# Nanobody variants against a bacterial four-helix bundle protein

The starting design is a 124-residue nanobody (VHH) that sits on the helices and adjoining loops of a bacterial four-helix bundle protein, mainly through CDR3.

Target sequence: MAKINSFEEINAWKESRDFNKAIYELTNRGDFEKDFDLKRQIRRASVSISSNIAEGFERNTNREFIHFLYVSKASAGEVRSQLYLALDLGYLEKEEFIILKEKIENISKMLSGFIKYLDN

Starting design: AVQLQASGGGFVQPGGSLRLSCAASGFTVSDNDMGWFRQAPGKEREFVSYILSFGGLTYYADSVKGRFTISRDNSKNTVYLQMNSLRAEDTATYYCAKIKIVNFNRLEITVDYWGQGTQVTVSS

Predicted complex (target, then binder):
């Protein structure tokens, strides 16, 4: 009967889920699809964002949760760096890059806010 | 000094509606977790609803889920409890509280400050 909280309700997780889909769609197009190394790396970093939110949530304490949220934030930074490389290589248009960069920066801000909330 | 002033209680018929307000001073509602609790005569005070400062997440006791809605207006530093489809068993003194989540996974909380109660009486 006690429905305890769930990570599916966390906005940062929801946004990272949507972002994962965008990265998979991006990496299935054109020349990006053929760059197996960068495709694999950016997908791994992107999935790591949502995965670490979920894993941290399932830990027993807020302190452990914060640790995993920092890992998610680090992965968000990794994705942002890789998007610049993808832009430089011509794998996406500048306007799409700006949209995706804004999305990942917003996820990073959400993670920082959540860490601050939990570290109360 | 922290103050929580609950208002909006009253006498209402079964099936009716009321909206409770909890005006806060001495702290910012939007920066804090807040809750509504209620206590019927001769019974223990019980959880009704929480609203968290993080993401506006809301939680409800099973007995009120689908009928009550917690919200806040940050410009007025006020938390609300909209109570619809009221029943006789909802009769109680309702308290707002400033709370703190001490375990997010389990929704374990502590109460920092209790507001003064407002009476809700549901009777035909």

Residues are numbered sequentially along each chain, not by an antibody scheme. All structures and binding outcomes here are predictions, and none has been checked by experiment.

In CDR3, F104 lies among target N5, I10, F57, F65, F114, Y117 and L118, while N103, N105 and R106 hydrogen-bond to target F57 or N60. In CDR2, F54 rests against target F114 and Y117, and Y59 hydrogen-bonds to target N5. D33 of CDR1 also meets target Y117. Each design below is compared with its parent, the best design up to that point.

## L57->T

L57->T in CDR2 gives a much poorer predicted binder. The leucine only grazes target E9, yet with the smaller, polar threonine the nanobody cannot be placed reliably. So light a contact does not explain a loss this large.

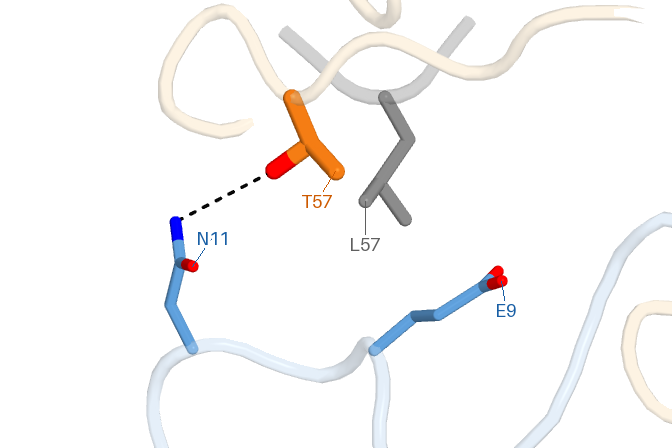
L57->T beside target E9 and N11, with the old side chain gray, the new one orange and target residues blue. Each close-up shows one of several predicted models, with close polar atoms joined by dashes; a bond that most other predictions lack is treated as absent in the text.

## S53->W

The S53->W design is also a far poorer predicted binder. This CDR2 serine just brushes target Y117, and the tryptophan variant has no dependable binding mode. There may be too little room for an indole ring.

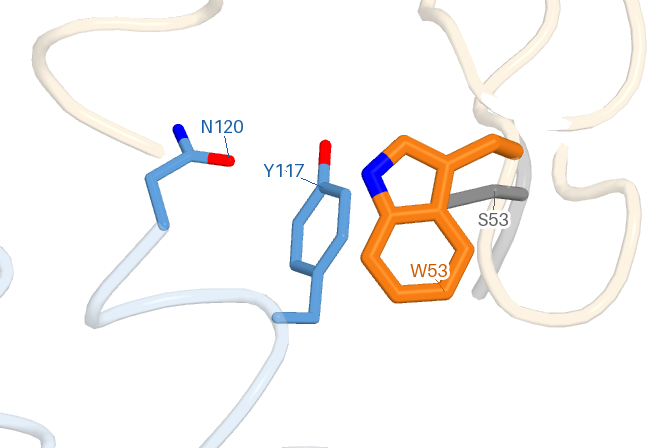
S53->W with target Y117 and N120.

## N105->V

With N105->V in CDR3, the nanobody is a poorer predicted binder. Asparagine lies against target F57 and hydrogen-bonds to its backbone. A valine side chain cannot make that bond, which may be why the modelled complex becomes uncertain.

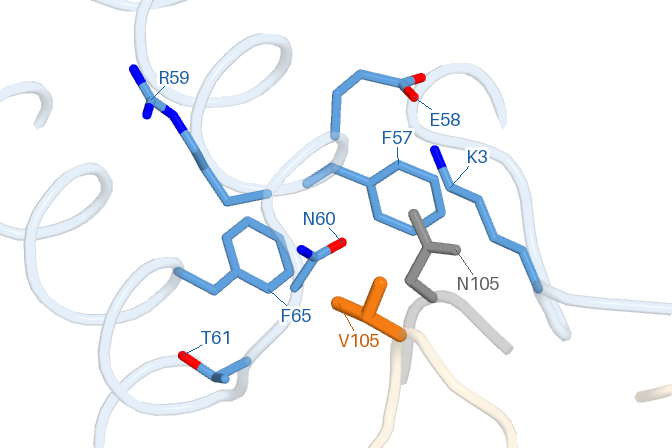
N105->V with nearby target residues, including F57, E58 and N60.

## D33->M

D33->M in CDR1 makes a much poorer predicted binder. Aspartate both touches and hydrogen-bonds to target Y117, whereas methionine yields no convincing complex. A short, strong hydrogen-bond acceptor probably suits the tyrosine hydroxyl better than a long nonpolar chain does.

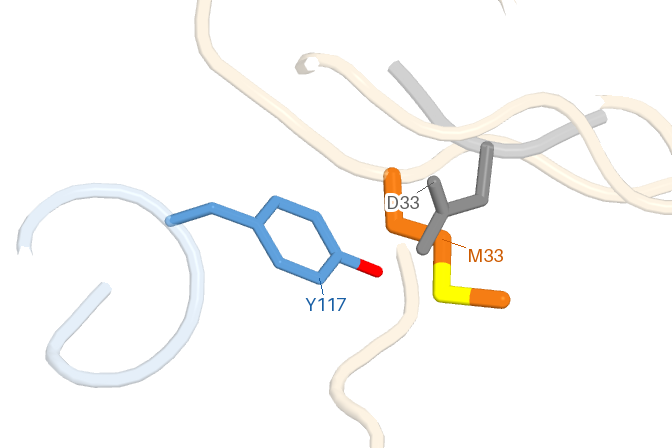
D33->M with target Y117.

## N105->F

N105->F produces a poorer predicted binder, so the starting design is still the parent. Phenylalanine cannot reproduce the side-chain hydrogen bond to the backbone of target F57, and no reliable placement emerges. Together with valine, this suggests that hydrophobicity alone does not serve here, even beside an aromatic ring.

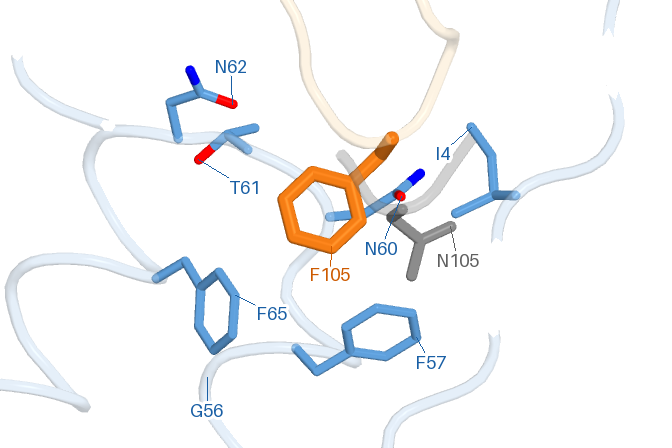
N105->F with surrounding target residues, including F57, N60 and F65.

## N105->R

The N105->R design is a better predicted binder and becomes the parent. Arginine gives up the hydrogen bond to the backbone of target F57 but still lies against that residue, and it adds packing and a salt bridge with target E58. Its long chain and charged tip plausibly satisfy both neighbours, which valine and phenylalanine cannot do.

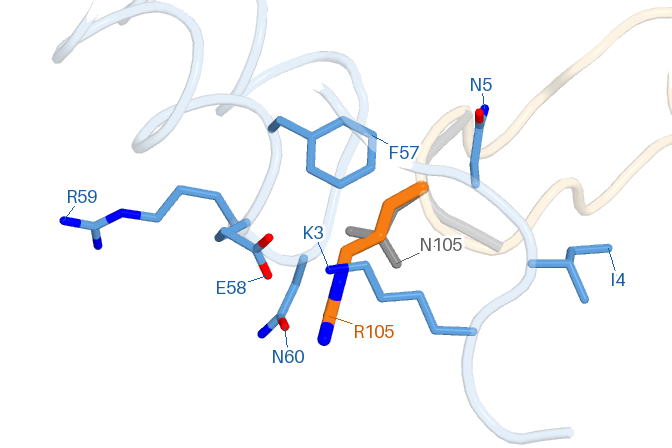
N105->R with target residues including N5, F57, E58 and N60.

## F104->Y

F104->Y in CDR3 leaves a far poorer predicted binder. In the parent, the phenylalanine nestles among target N5, I10, F57, F114, Y117 and L118, and its backbone hydrogen-bonds to target N5 and N62. Tyrosine adds only a hydroxyl, but the nanobody no longer docks with confidence. This largely hydrophobic pocket probably lacks the space or a partner for that group.

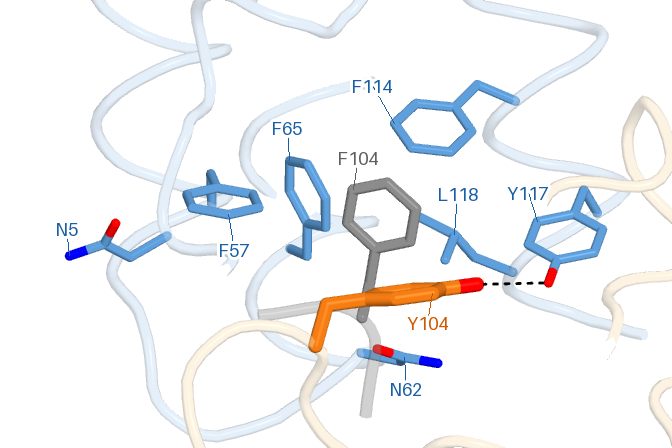
F104->Y among target residues including F57, F65, F114, Y117 and L118.

## G55->E

Adding G55->E in CDR2 gives a better predicted binder, and the mutation is carried forward with N105->R. Glycine scarcely reaches target N11, while glutamate lies against it and hydrogen-bonds to its backbone. The gain likely comes from placing a hydrogen-bond acceptor where there was no side chain.

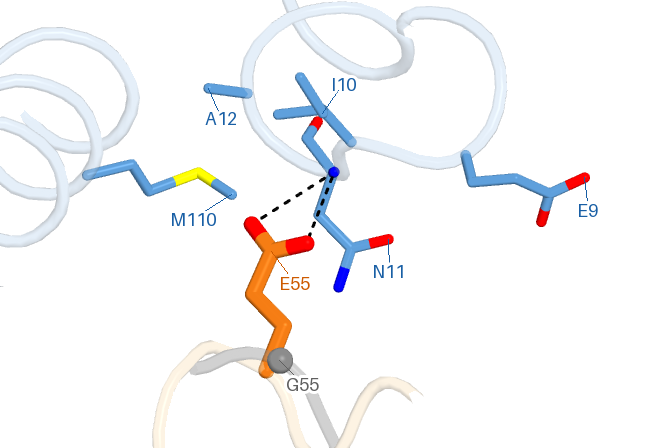
G55->E with target E9, I10, N11, A12 and M110.

## V102->H

V102->H in CDR3 leaves predicted binding about the same and is not kept. Both residues hydrogen-bond to target N62 through their backbone, which may explain why the side chain matters little. Binder R106 gains a hydrogen bond to target N60, without evident benefit.

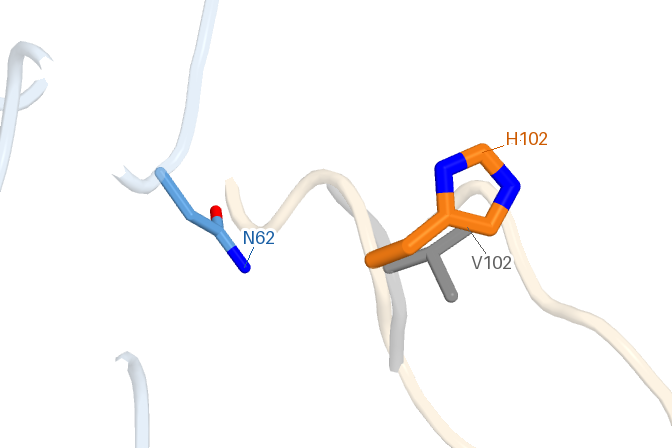
V102->H with target N62.

## K100->R

As a predicted binder, the K100->R design is on a par with the parent, which stays. The CDR3 lysine hydrogen-bonds to the backbone of target N120, while arginine makes no lasting target contact. That bond, at the very end of the target chain, appears dispensable.

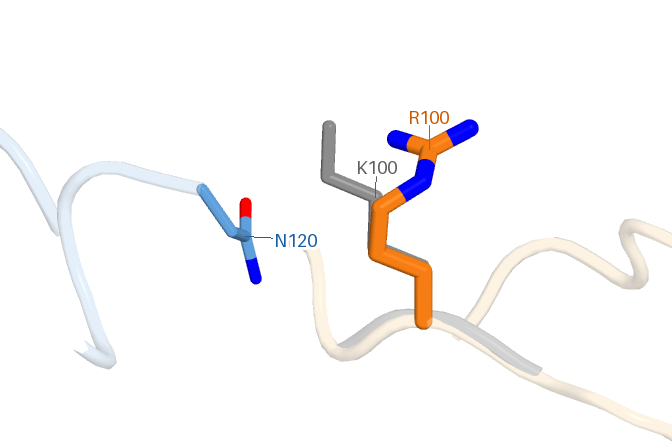
K100->R with target N120.

## F54->W

F54->W in CDR2 yields a comparable predicted binder and is not adopted. Tryptophan keeps the contacts with target F114 and Y117 and trades target I10 for G113. Binder E55 still hydrogen-bonds to target N11, though no longer to its backbone. Binder F104 loses its packing against target Y117, as binder R105 does against target E58. The larger ring seems to rearrange the interface for no net gain.

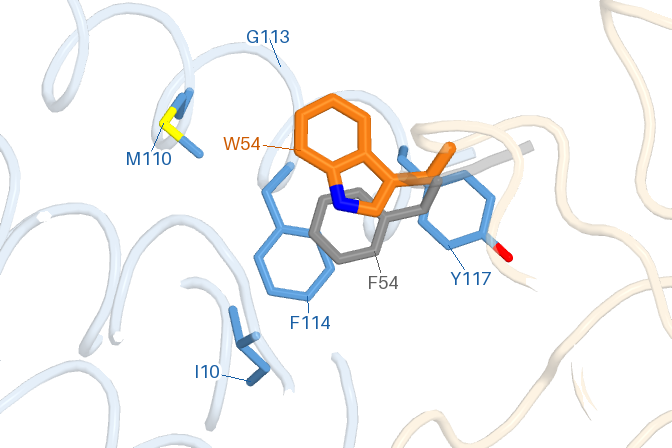
F54->W with target I10, M110, G113, F114 and Y117.

## R105->K

Predicted binding is essentially unchanged by R105->K, so arginine stays. Lysine retains the packing against target F57 and E58 and the salt bridge. A backbone-to-backbone hydrogen bond with target N5 goes, and a bond to the backbone of target E58 appears. A long, positively charged side chain thus seems to matter more than its exact end group.

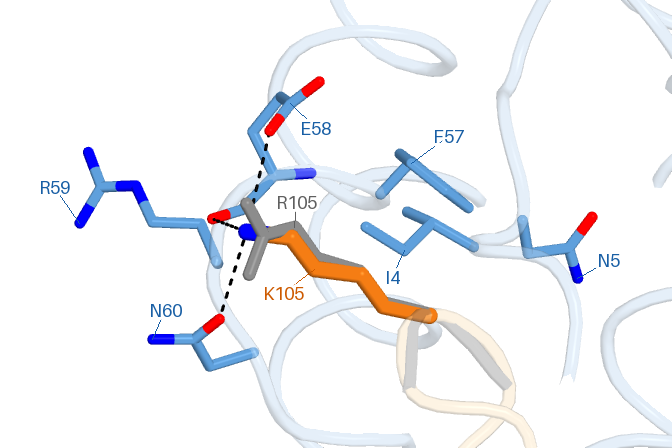
R105->K with target residues including N5, F57, E58 and N60.

## F54->I

With F54->I, the design is a better predicted binder and takes over as the parent. Isoleucine keeps target F114 and Y117 but gives up target I10, and binder F104 loses contact with target Y117. Meanwhile binder E55 now packs against target I10 and F114. The smaller side chain may help by letting its neighbour settle closer.

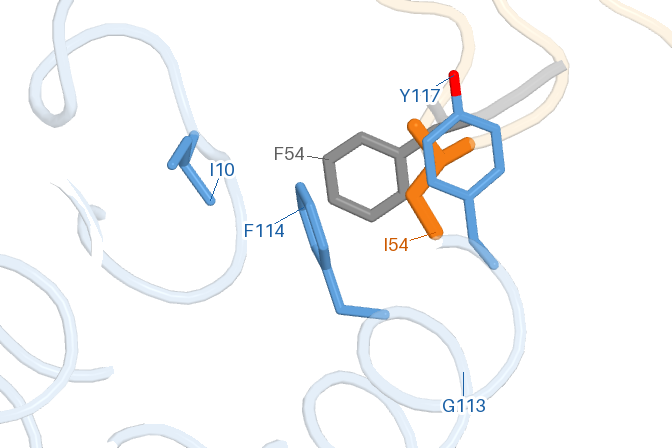
F54->I with target I10, G113, F114 and Y117.

## I54->L

I54->L makes a poorer predicted binder, so isoleucine is retained. Leucine touches the same target residues, F114 and Y117, but binder E55 loses its packing against target I10 and F114 and its hydrogen bond to the backbone of target A12. New contacts from binder E55, F104 and L107 to target N11, Y117 and K3, respectively, apparently do not compensate. Since the two side chains are isomers, the position of the branch probably matters as well as size.

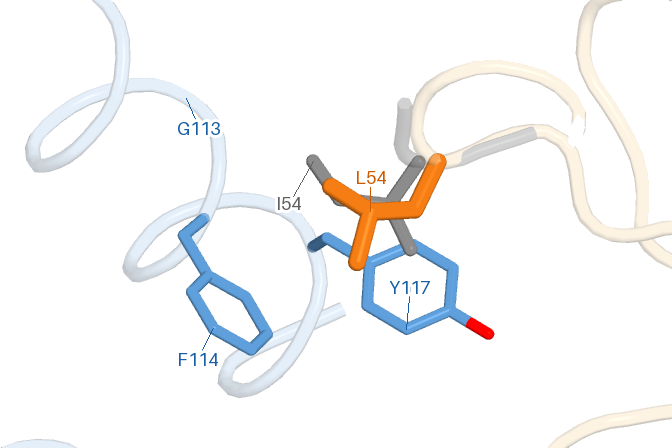
I54->L with target G113, F114 and Y117.

## T58->K

The T58->K design is neither a better nor a poorer predicted binder, and the parent stands. Neither residue at this CDR2 position holds a steady contact with the target. Elsewhere, binder L107 gains contact with target I4, and binder R105 loses its backbone hydrogen bond with target N5.

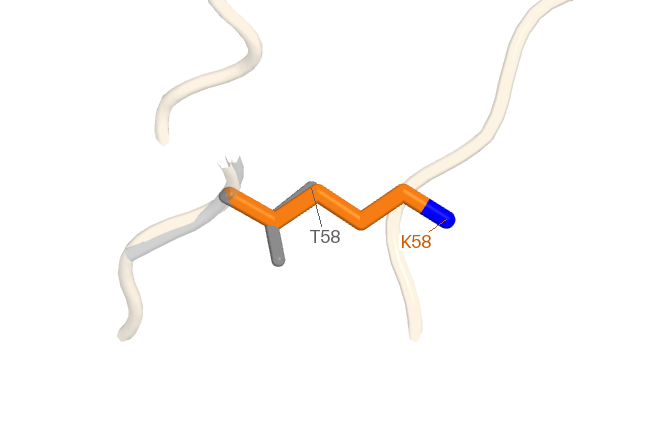
T58->K, with no target residue near enough to be drawn.

## F54->I + G55->E + N105->R

The best design overall carries F54->I + G55->E + N105->R. It is a far better predicted binder than the starting design, and its interface is modelled with confidence.

Final design: AVQLQASGGGFVQPGGSLRLSCAASGFTVSDNDMGWFRQAPGKEREFVSYILSIEGLTYYADSVKGRFTISRDNSKNTVYLQMNSLRAEDTATYYCAKIKIVNFRRLEITVDYWGQGTQVTVSS

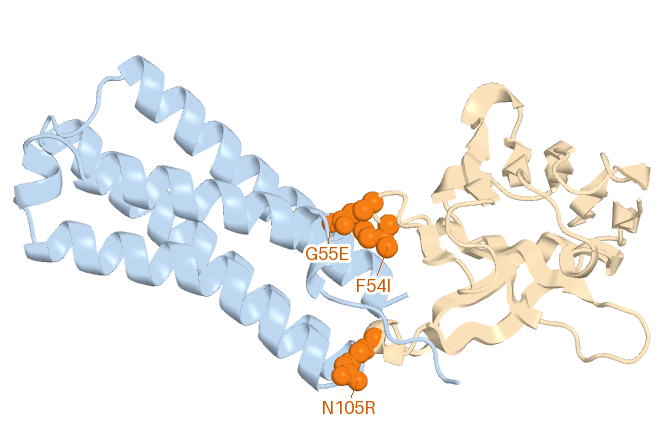
The whole final complex, with the target pale blue, the binder pale orange and the side chains of F54->I + G55->E + N105->R as orange spheres.

## What this target wants from a binder

The predictions favor a hydrophobic centre with polar contacts around it. Phenylalanine at binder position 104 fills the pocket lined by target I10, F57, F65, F114 and L118. At binder position 54, isoleucine suits the surface of target F114 and Y117 best among the residues tried, with the aromatic options workable and leucine no equal substitute.

Around that centre, they favor arginine or lysine at binder position 105 to pair with target E58, glutamate at binder position 55 to reach the backbone of target N11 and A12, and aspartate at binder position 33 to hydrogen-bond with target Y117.

On the binder, the predictions argue against a hydroxyl on the ring at 104, nonpolar residues at 105, methionine at 33, tryptophan at 53 and threonine at 57. The last two show that a residue with little target contact is not necessarily free to change. Binder positions 58, 100 and 102 each tolerate the one mutation tried, with no predicted gain.